The starting design is a 122-residue nanobody that finds no convincing position on its target, a bacterial DUF5655 domain-containing protein. Every structure here, and every verdict on whether a swap strengthens, weakens or preserves binding, is computed rather than measured.

Target sequence: MLFDHLRDEVMRLDAGITQEVLKLYIAFKAETNFVDVVPQKSRLRLSLNMQFHELVDPKGIAKDVTNVGRWGNGDVEIGFSDLAQLPYIMGLIRQAFEKQMESALV

Starting nanobody: QVQLVESGGGSVQPGESLRLSCQASGRSFDLFSMAWYRQAPGKQRELVARIMEDGDAKYGDSAWGRFTISRDNTRNTVYLQMTSLNVEDTAVYYCNGVGFDEDDLDDEEDYWGRGTQVTVSS

Predicted complex (target, then binder):
């Protein structure tokens, strides 16, 4: 199942990451949510909790939702529908995690 | 039928506080991501704060730790507590709710209020 593969990779990023299962979505948390996952019929819809201009996305698969009313706490939206995309998408997710951890360092 | 109605806007002096309210009606917004956006004349609409159904909140750069978003799902209401207001906070503030059809998670629903004016002037 596509989500199970994603969950396993996200949880492997750091031992302190937790998963929160909500009625309509799944959140992965460090200090707060850094990626939220909405399971849809043909894809997983990801919201990364980071500013869009901070994202390095050479393939350009992310959408900038900074000032658009979109569900999620992040400025970055990604559609994930193909397991082959997982390594690349994990690179984007890692950026959101690392940005949050940078803010936590004093 | 489904409405978001903002209230609590008005004119204040620099340094004062205001509390905005957004009353939702026509359905429950308990499972929605709720937000406040603002738009000053000649500027793009920008996020002020967003709060998820579980209370997890995010703040835009413009809030500078001065604003607090909260929600009361029993009243179907979202609040924005604004403190230490300055003239740059003058804008129309919009309530926004985004969620999914409970029967179809591919159907993202997006609602906006008409806005409430906040004016900060000496």
């Amino acid at each position: 199942m596509l989500f199970d593969h994603l969950r396993d990779e996200v949880m492997r990023l750091d031992a302190g990451i937790t998963q929160e299962v909500l009625k309509l979505y799944i959140a992965f948390k460090a200090e707060t949510n850094f990626v939220d996952v909405v399971p849809q019929k043909s894809r997983l819809r990801l919201s990364l909790n980071m500013q869009f201009h901070e994202l390095v996305d050479p393939k350009g698969i992310a959408k900038d939702v900074t000032n658009v009313g979109r569900w999620g706490n992040g400025d970055v939206e990604i559609g994930f529908s193909d397991l082959a995309q997982l390594p690349y998408i994990m690179g984007l997710i890692r950026q959101a995690f690392e940005k949050q951890m940078e803010s936590a360092l004093v | 039928q489904v409405q978001l109605v903002e209230s609590g806007g008005g004119s204040v002096q620099p340094g004062e506080s205001l509390r905005l309210s957004c009353q939702a009606s026509g359905r429950s917004f308990d499972l929605f991501s709720m937000a406040w956006y603002r738009q000053a004349p000649g500027k793009q609409r920008e996020l002020v704060a967003r709060i998820m159904e579980d209370g997890d909140a995010k703040y835009g750069d413009s809030a500078w730790g001065r604003f607090t978003i909260s929600r009361d799902n029993t009243r179907n209401t979202v609040y924005l507590q604004m403190t230490s207001l300055n003239v740059e906070d003058t804008a129309v503030y919009y309530c926004n709710g985004v969620g999914f059809d409970e029967d179809d998670l591919d159907d993202e629903e997006d609602y906006w209020g008409r806005g409430t004016q906040v004016t900060v002037s000496s």

Residues are numbered sequentially along each chain, not by an antibody scheme. Each variant is built on, and compared with, the best design so far, called the parent.

## Variant 1: position 33

Let's talk about p.Ser33Leu in CDR1, where the serine has no assignable partners. It is predicted to hurt binding, so the parent stays. With this larger, greasier side chain the nanobody remains unplaced, leaving no contacts to explain the loss.

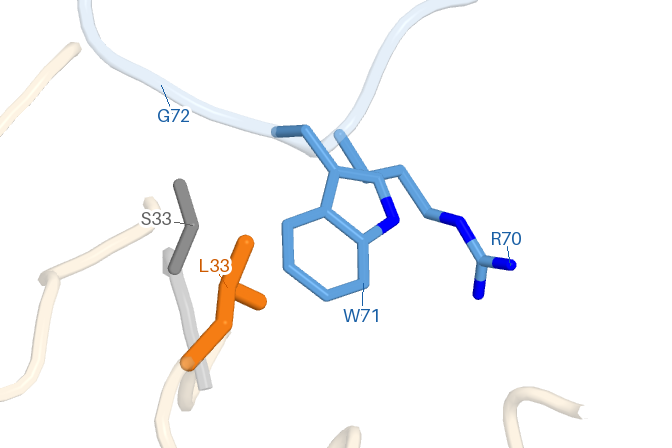
The p.Ser33Leu swap, with the old side chain gray, the new one orange, and target Arg70, Trp71 and Gly72 blue. In every panel, a dashed line is a polar contact in that particular model; the text goes by what most predictions agree on, which may be fewer bonds.

## Variant 2: position 50

In CDR2, p.Arg50Asn shortens and neutralizes an arginine whose partners are likewise unknown. With this swap, the modelled complex seems more loosely bound, and arginine stays. There is still no reliable pose from which to read a cause.

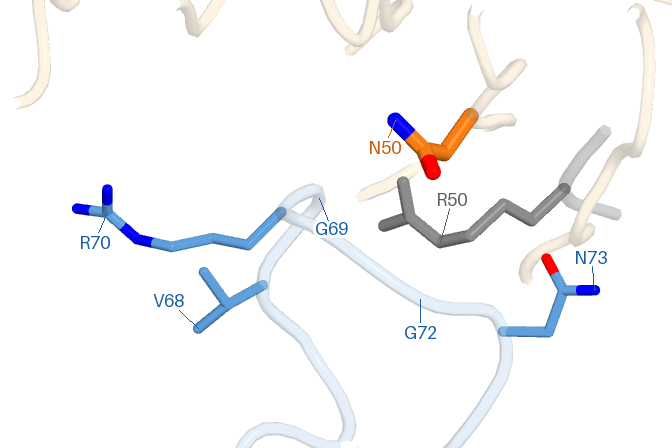
The p.Arg50Asn swap with target residues Val68 through Asn73.

## Variant 3: position 58

Also in CDR2, p.Lys58Asn replaces a lysine with no defined contacts. Relative to the parent, it makes a far better predicted binder and is carried forward. The nanobody now settles into place, with Asn58 hydrogen bonding to target Asn49 and resting against target Asn73. A short, neutral amide probably fits this polar patch better than a long cation.

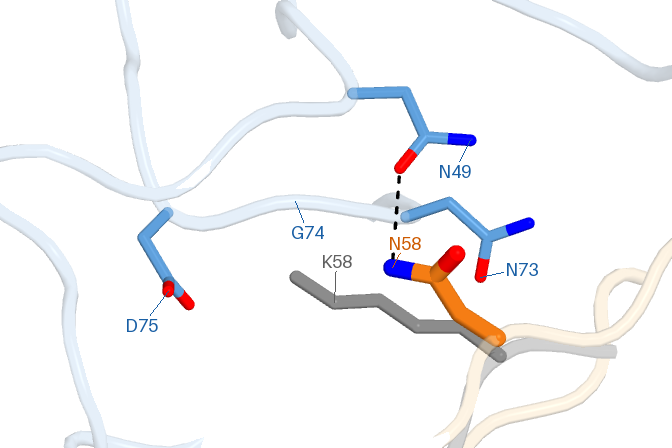
The p.Lys58Asn swap with target Asn49, Asn73, Gly74 and Asp75.

## Variant 4: position 54

Consider p.Asp54Gly in CDR2. The aspartate lies against target Leu22 and forms a salt bridge with Lys29, but also presses on the target's like-charged Glu20. The swap is predicted to help binding and is kept. The Gly54 backbone hydrogen bonds to target Tyr25, while binder Asp56 ends up near Glu20. The new bond and relief from repulsion at position 54 plausibly outweigh the lost bridge.

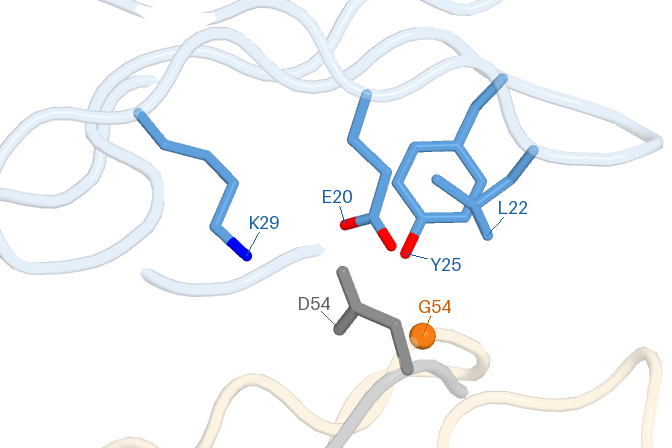
The p.Asp54Gly swap with target Glu20, Leu22, Tyr25 and Lys29.

## Variant 5: position 98

In CDR3, p.Val98Ala trims a valine lying against target Arg70 and Trp71. With it, the modelled complex seems more tightly bound, and this becomes the parent. Alanine keeps both neighbours, so the contacts offer no explanation; perhaps a smaller side chain lets the target loop sit more comfortably.

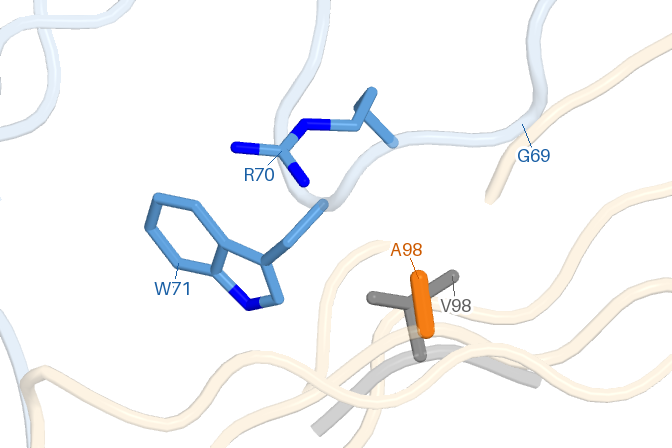
The p.Val98Ala swap with target Gly69, Arg70 and Trp71.

## Variant 6: position 57

The swap p.Ala57Ile enlarges a CDR2 residue that only grazes target Asn73. Relative to the parent, it gives a better predicted binder and is kept. Isoleucine merely brushes target Thr32 and Asn73, too little to explain the gain, though its branched side chain might steady CDR2.

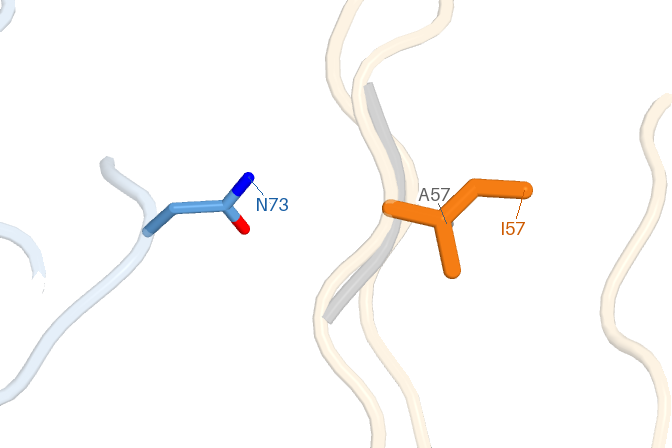
The p.Ala57Ile swap with target Asn73.

## Variant 7: position 110

Let's turn to p.Asp110Ser, at a CDR3 aspartate in faint contact with target Gly69. Predicted binding is essentially unchanged, so the parent stays. Serine hydrogen bonds to the Gly69 backbone, but binder Arg45 loses its bond to the backbone of target Asn67, possibly an even trade.

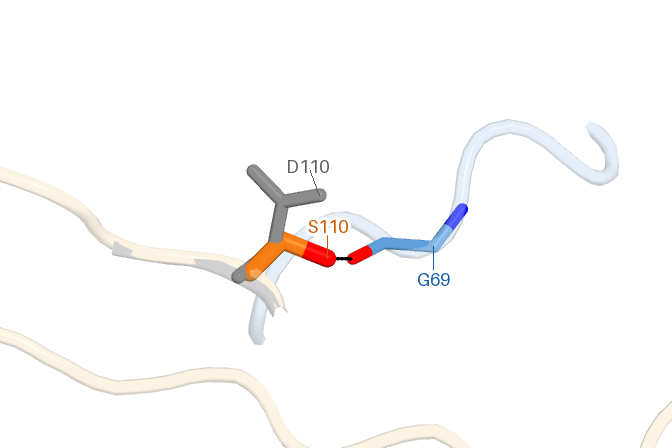
The p.Asp110Ser swap with target Gly69.

## Variant 8: positions 50, 53, 96 and 100

The set p.Arg50Tyr/p.Glu53Met/p.Asn96Asp/p.Phe100Arg spans CDR2 and CDR3. Arg50 hydrogen bonds to the target backbone at Arg70 and Gly72, Glu53 leans on target Tyr25, Asn96 skims target Gly69, and Phe100 nestles among target Val38, Arg45 and Trp71. With these swaps, the modelled complex seems far more loosely bound, and none is kept. The nanobody loses its defined pose. Removing the Arg50 bonds and putting a cation beside target Arg45 are both suspects, but neither is isolated.

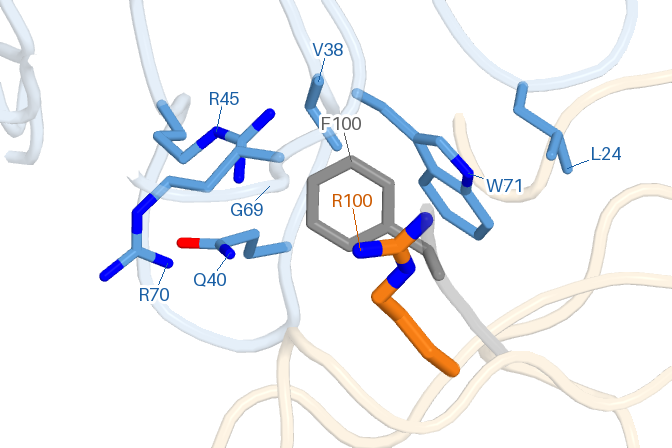
The p.Phe100Arg swap with target residues including Val38, Arg45 and Trp71.

## Variant 9: position 99

In CDR3, p.Gly99Tyr puts a ring on a glycine that just reaches target Trp71. Relative to the parent, it makes a far poorer predicted binder and is dropped. Tyrosine finds no lasting partner, binder Leu105 leaves target Leu24, and binder Asp56 loses its hydrogen bond to target Thr32. Such scattered changes suggest that the loop needs glycine's small size or flexibility to seat properly.

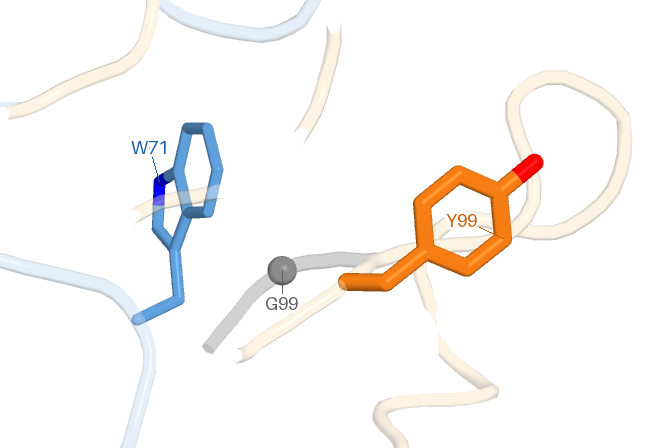
The p.Gly99Tyr swap with target Trp71.

## Variant 10: position 56

Now take p.Asp56Val in CDR2. Although near target Glu20, the aspartate pairs with the target's Lys29, hydrogen bonds to its Thr32 and touches its Asn33. The swap is predicted to hurt binding badly, so aspartate stays. Valine retains only the Asn33 contact, and binder Gly54 loses its bond to target Tyr25. The carboxylate's polar partnerships appear to be worth more than the repulsion costs.

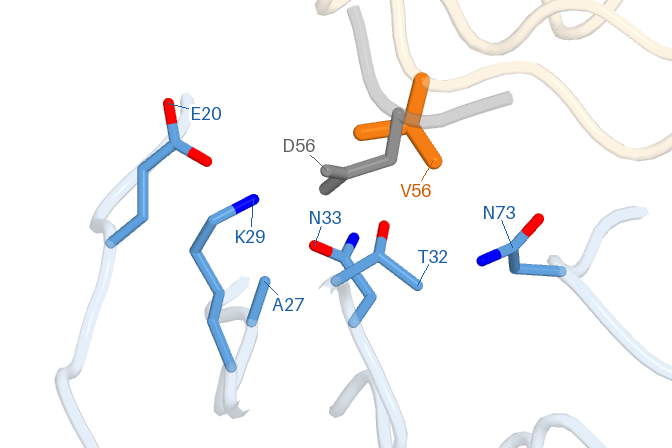
The p.Asp56Val swap with target residues including Glu20, Lys29, Thr32 and Asn33.

## Variant 11: positions 29, 33, 96 and 110

The set p.Phe29Leu/p.Ser33Arg/p.Asn96Gln/p.Asp110Ser spans CDR1 and CDR3. Phe29 has no consistent target partner, Ser33 grazes target Trp71 and Gly72, and Asn96 and Asp110 brush target Gly69. With these swaps, the modelled complex seems more tightly bound, and all are carried forward.

Arg33 lies against target Trp71 and hydrogen bonds to the target backbone at Gly69, Arg70 and Gly72. Gln96 also bonds to the Gly69 backbone, while Leu29 and Ser110 make little or no contact. Binder Arg50 moves its bonding to the backbone of target Asn73 and Gly74, and binder Asn58 releases target Asn49. Longer donors probably reach this loop's backbone carbonyls more easily, though no single swap can claim the gain.

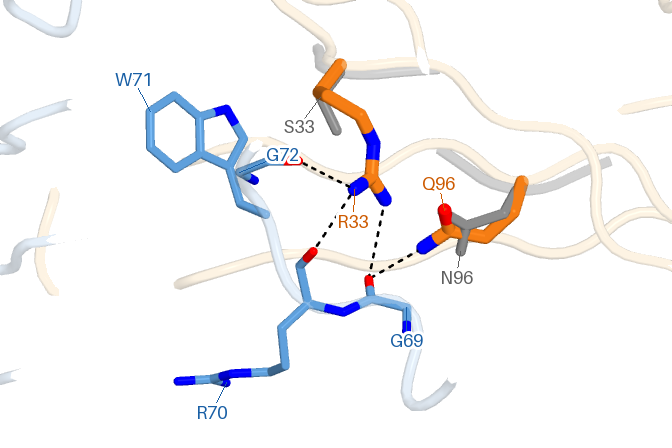
The p.Ser33Arg/p.Asn96Gln swaps with target Gly69, Arg70, Trp71 and Gly72.

## Variant 12: positions 52, 53, 58 and 104

Next is p.Met52Ser/p.Glu53Trp/p.Asn58His/p.Asp104Tyr. Met52 and Glu53 both lie against target Tyr25 and Trp71, with Glu53 hydrogen bonding to the latter. Met52 and Asn58 touch target Asn73, and Asp104 in CDR3 pairs with target Lys41. Relative to the parent, the set makes a far poorer predicted binder and is discarded.

Ser52 bonds to target Asn73 and Trp53 to target Tyr25, but His58 shifts to target Gln51 and Tyr104 finds no stable partner. Losing the methionine's packing and the salt bridge may outweigh the new bonds, although the effects cannot be separated.

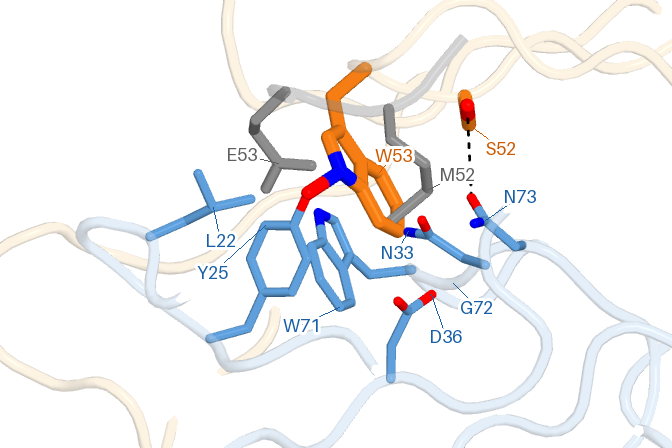
The p.Met52Ser/p.Glu53Trp swaps with target residues including Tyr25, Trp71 and Asn73.

## Variant 13: position 106

Let's talk about p.Asp106Asn, at a CDR3 aspartate that touches target Lys41 and hydrogen bonds to its backbone. Predicted binding hardly changes, and the parent stays. Asparagine keeps the bond and leans on target Gln40, while binder Asp104 loses its bridge to Lys41. Charge pairing here seems dispensable.

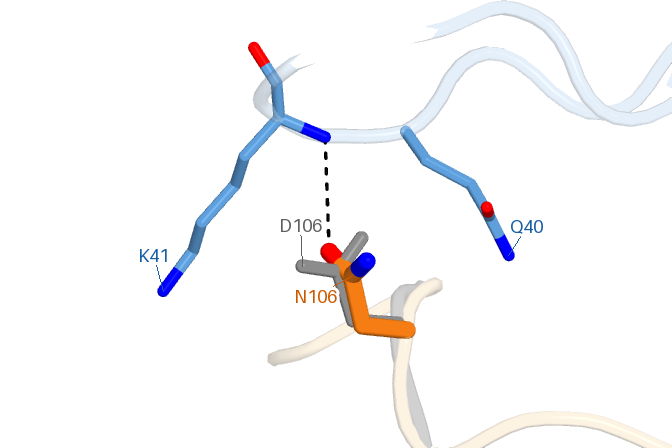
The p.Asp106Asn swap with target Gln40 and Lys41.

## Variant 14: position 105

Next door, p.Leu105Arg replaces a leucine that sits against target Leu24, Val38 and Pro39 and bonds through its backbone to target Gln40. With it, the modelled complex seems about as tightly bound, so leucine stays. Arginine preserves all but the Pro39 contact, its aliphatic stem presumably standing in for leucine.

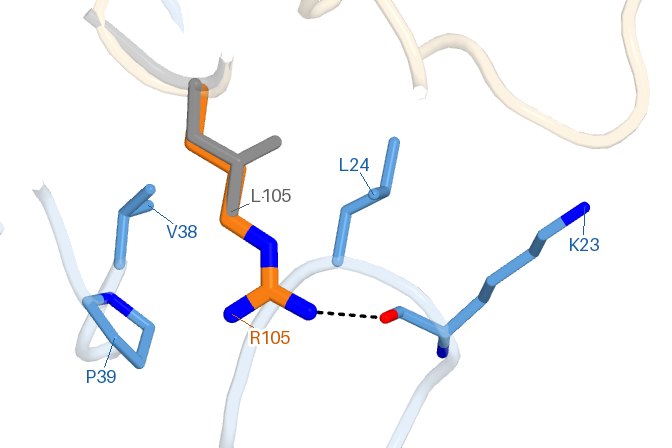
The p.Leu105Arg swap with target Lys23, Leu24, Val38 and Pro39.

## Variant 15: positions 31, 50, 54 and 58

The set p.Leu31Phe/p.Arg50His/p.Gly54Phe/p.Asn58Thr spans CDR1 and CDR2. Leu31 contacts target Lys23 and Leu24, and Arg50 supplements its backbone bonds with a salt bridge to target Asp75. Gly54 bonds to target Tyr25, and Asn58 touches target Asn73. Relative to the parent, this is a far poorer predicted binder and is dropped. No reliable pose survives. Histidine may lack arginine's reach and charge, and Phe54 may crowd the surface, but the blame cannot be assigned.

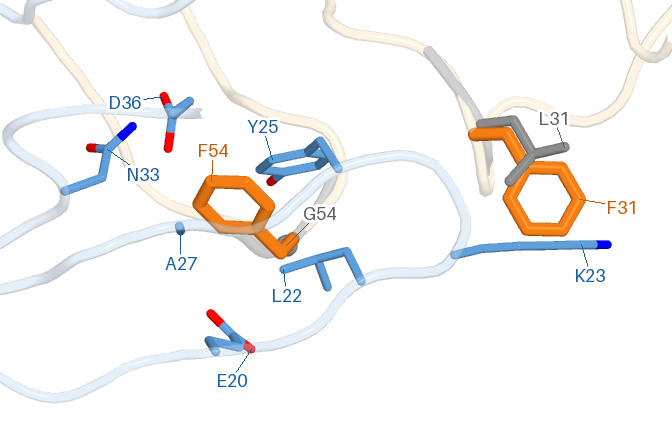
The p.Leu31Phe/p.Gly54Phe swaps laid onto the parent's pose, with target residues including Leu22, Lys23 and Tyr25.

## Variant 16: position 56

Consider p.Asp56Glu, which lengthens the acid lying by target Lys29, Asn33 and Glu20. It leaves predicted binding about the same, and aspartate stays. Glutamate keeps those neighbours, including the Lys29 salt bridge. Set beside the valine result, this suggests that charge matters more here than length.

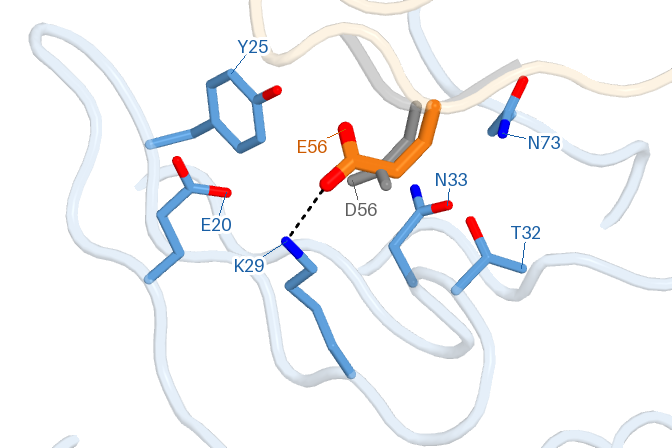
The p.Asp56Glu swap with target residues including Glu20, Lys29 and Asn33.

## Variant 17: position 102

In CDR3, p.Glu102Ile replaces a glutamate paired with target Lys23. With it, the modelled complex seems about as tightly bound, and the parent stays. Isoleucine only skims target Leu24, while binder Asn58 and Asp61 gain hydrogen bonds to target Asn49 and Gln51, respectively. The salt bridge may be worth little, or these gains may offset its loss.

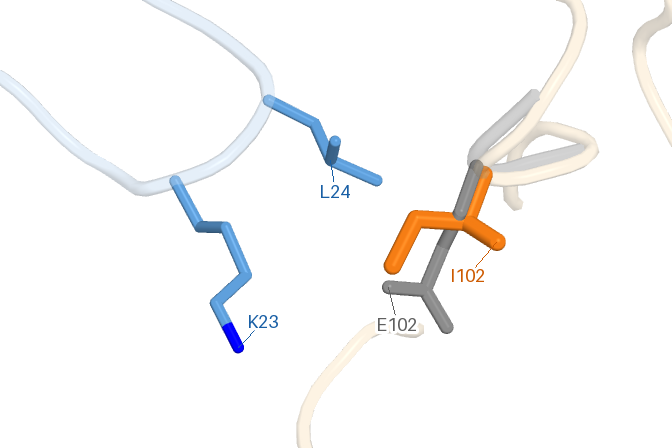
The p.Glu102Ile swap with target Lys23 and Leu24.

## Variant 18: positions 53, 56, 96 and 108

The set p.Glu53Tyr/p.Asp56Tyr/p.Gln96His/p.Glu108Pro spans CDR2 and CDR3. Glu53 engages target Tyr25 and Trp71, Asp56 target Lys29, and Gln96 target Gly69. Glu108, though near target Glu77, forms salt bridges with target Arg45 and Arg70 and bonds to the Trp71 backbone. Relative to the parent, the set makes a far poorer predicted binder and is discarded. The nanobody no longer docks convincingly, plausibly because several charge pairs vanish together, though proline could also distort CDR3.

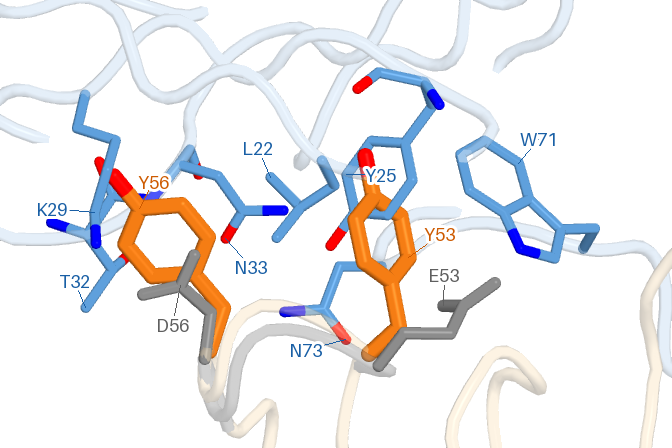
The p.Glu53Tyr/p.Asp56Tyr swaps laid onto the parent's pose, with target residues including Tyr25, Lys29 and Trp71.

## What the target wants

The best design is variant 11, which carries p.Phe29Leu/p.Ser33Arg/p.Asp54Gly/p.Ala57Ile/p.Lys58Asn/p.Asn96Gln/p.Val98Ala/p.Asp110Ser. It is predicted to bind far better than the start, through a confidently modelled interface.

Final nanobody: QVQLVESGGGSVQPGESLRLSCQASGRSLDLFRMAWYRQAPGKQRELVARIMEGGDINYGDSAWGRFTISRDNTRNTVYLQMTSLNVEDTAVYYCQGAGFDEDDLDDEESYWGRGTQVTVSS

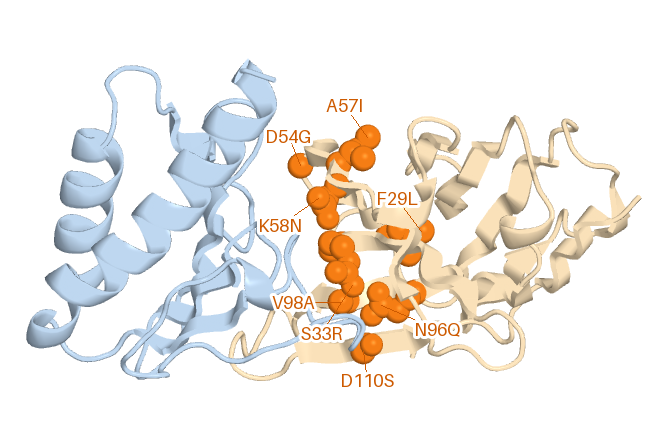
The whole final complex, with the target pale blue, the binder pale orange, and side chains that differ from the start as orange spheres.

The predictions favor a binder that grips the target loop from Gly69 to Asp75. Long hydrogen-bond donors, the binder's Arg33, Arg50 and Gln96, reach its backbone, while binder Met52, Glu53 and Phe100 gather around target Trp71. Binder Glu108 supplies an acid for target Arg45 and Arg70. Most of these roles are inferred from contacts and grouped swaps.

Single swaps give clearer evidence: the predictions prefer asparagine to lysine at binder position 58, glycine at 54 and 99, alanine at 98, isoleucine at 57, and an acid at 56 facing target Lys29. Positions 102, 105, 106 and 110 each tolerate the substitution tried. The models argue against bulk at 99, leucine at 33, valine at 56, shortening Arg50, and replacing several well-engaged residues at once.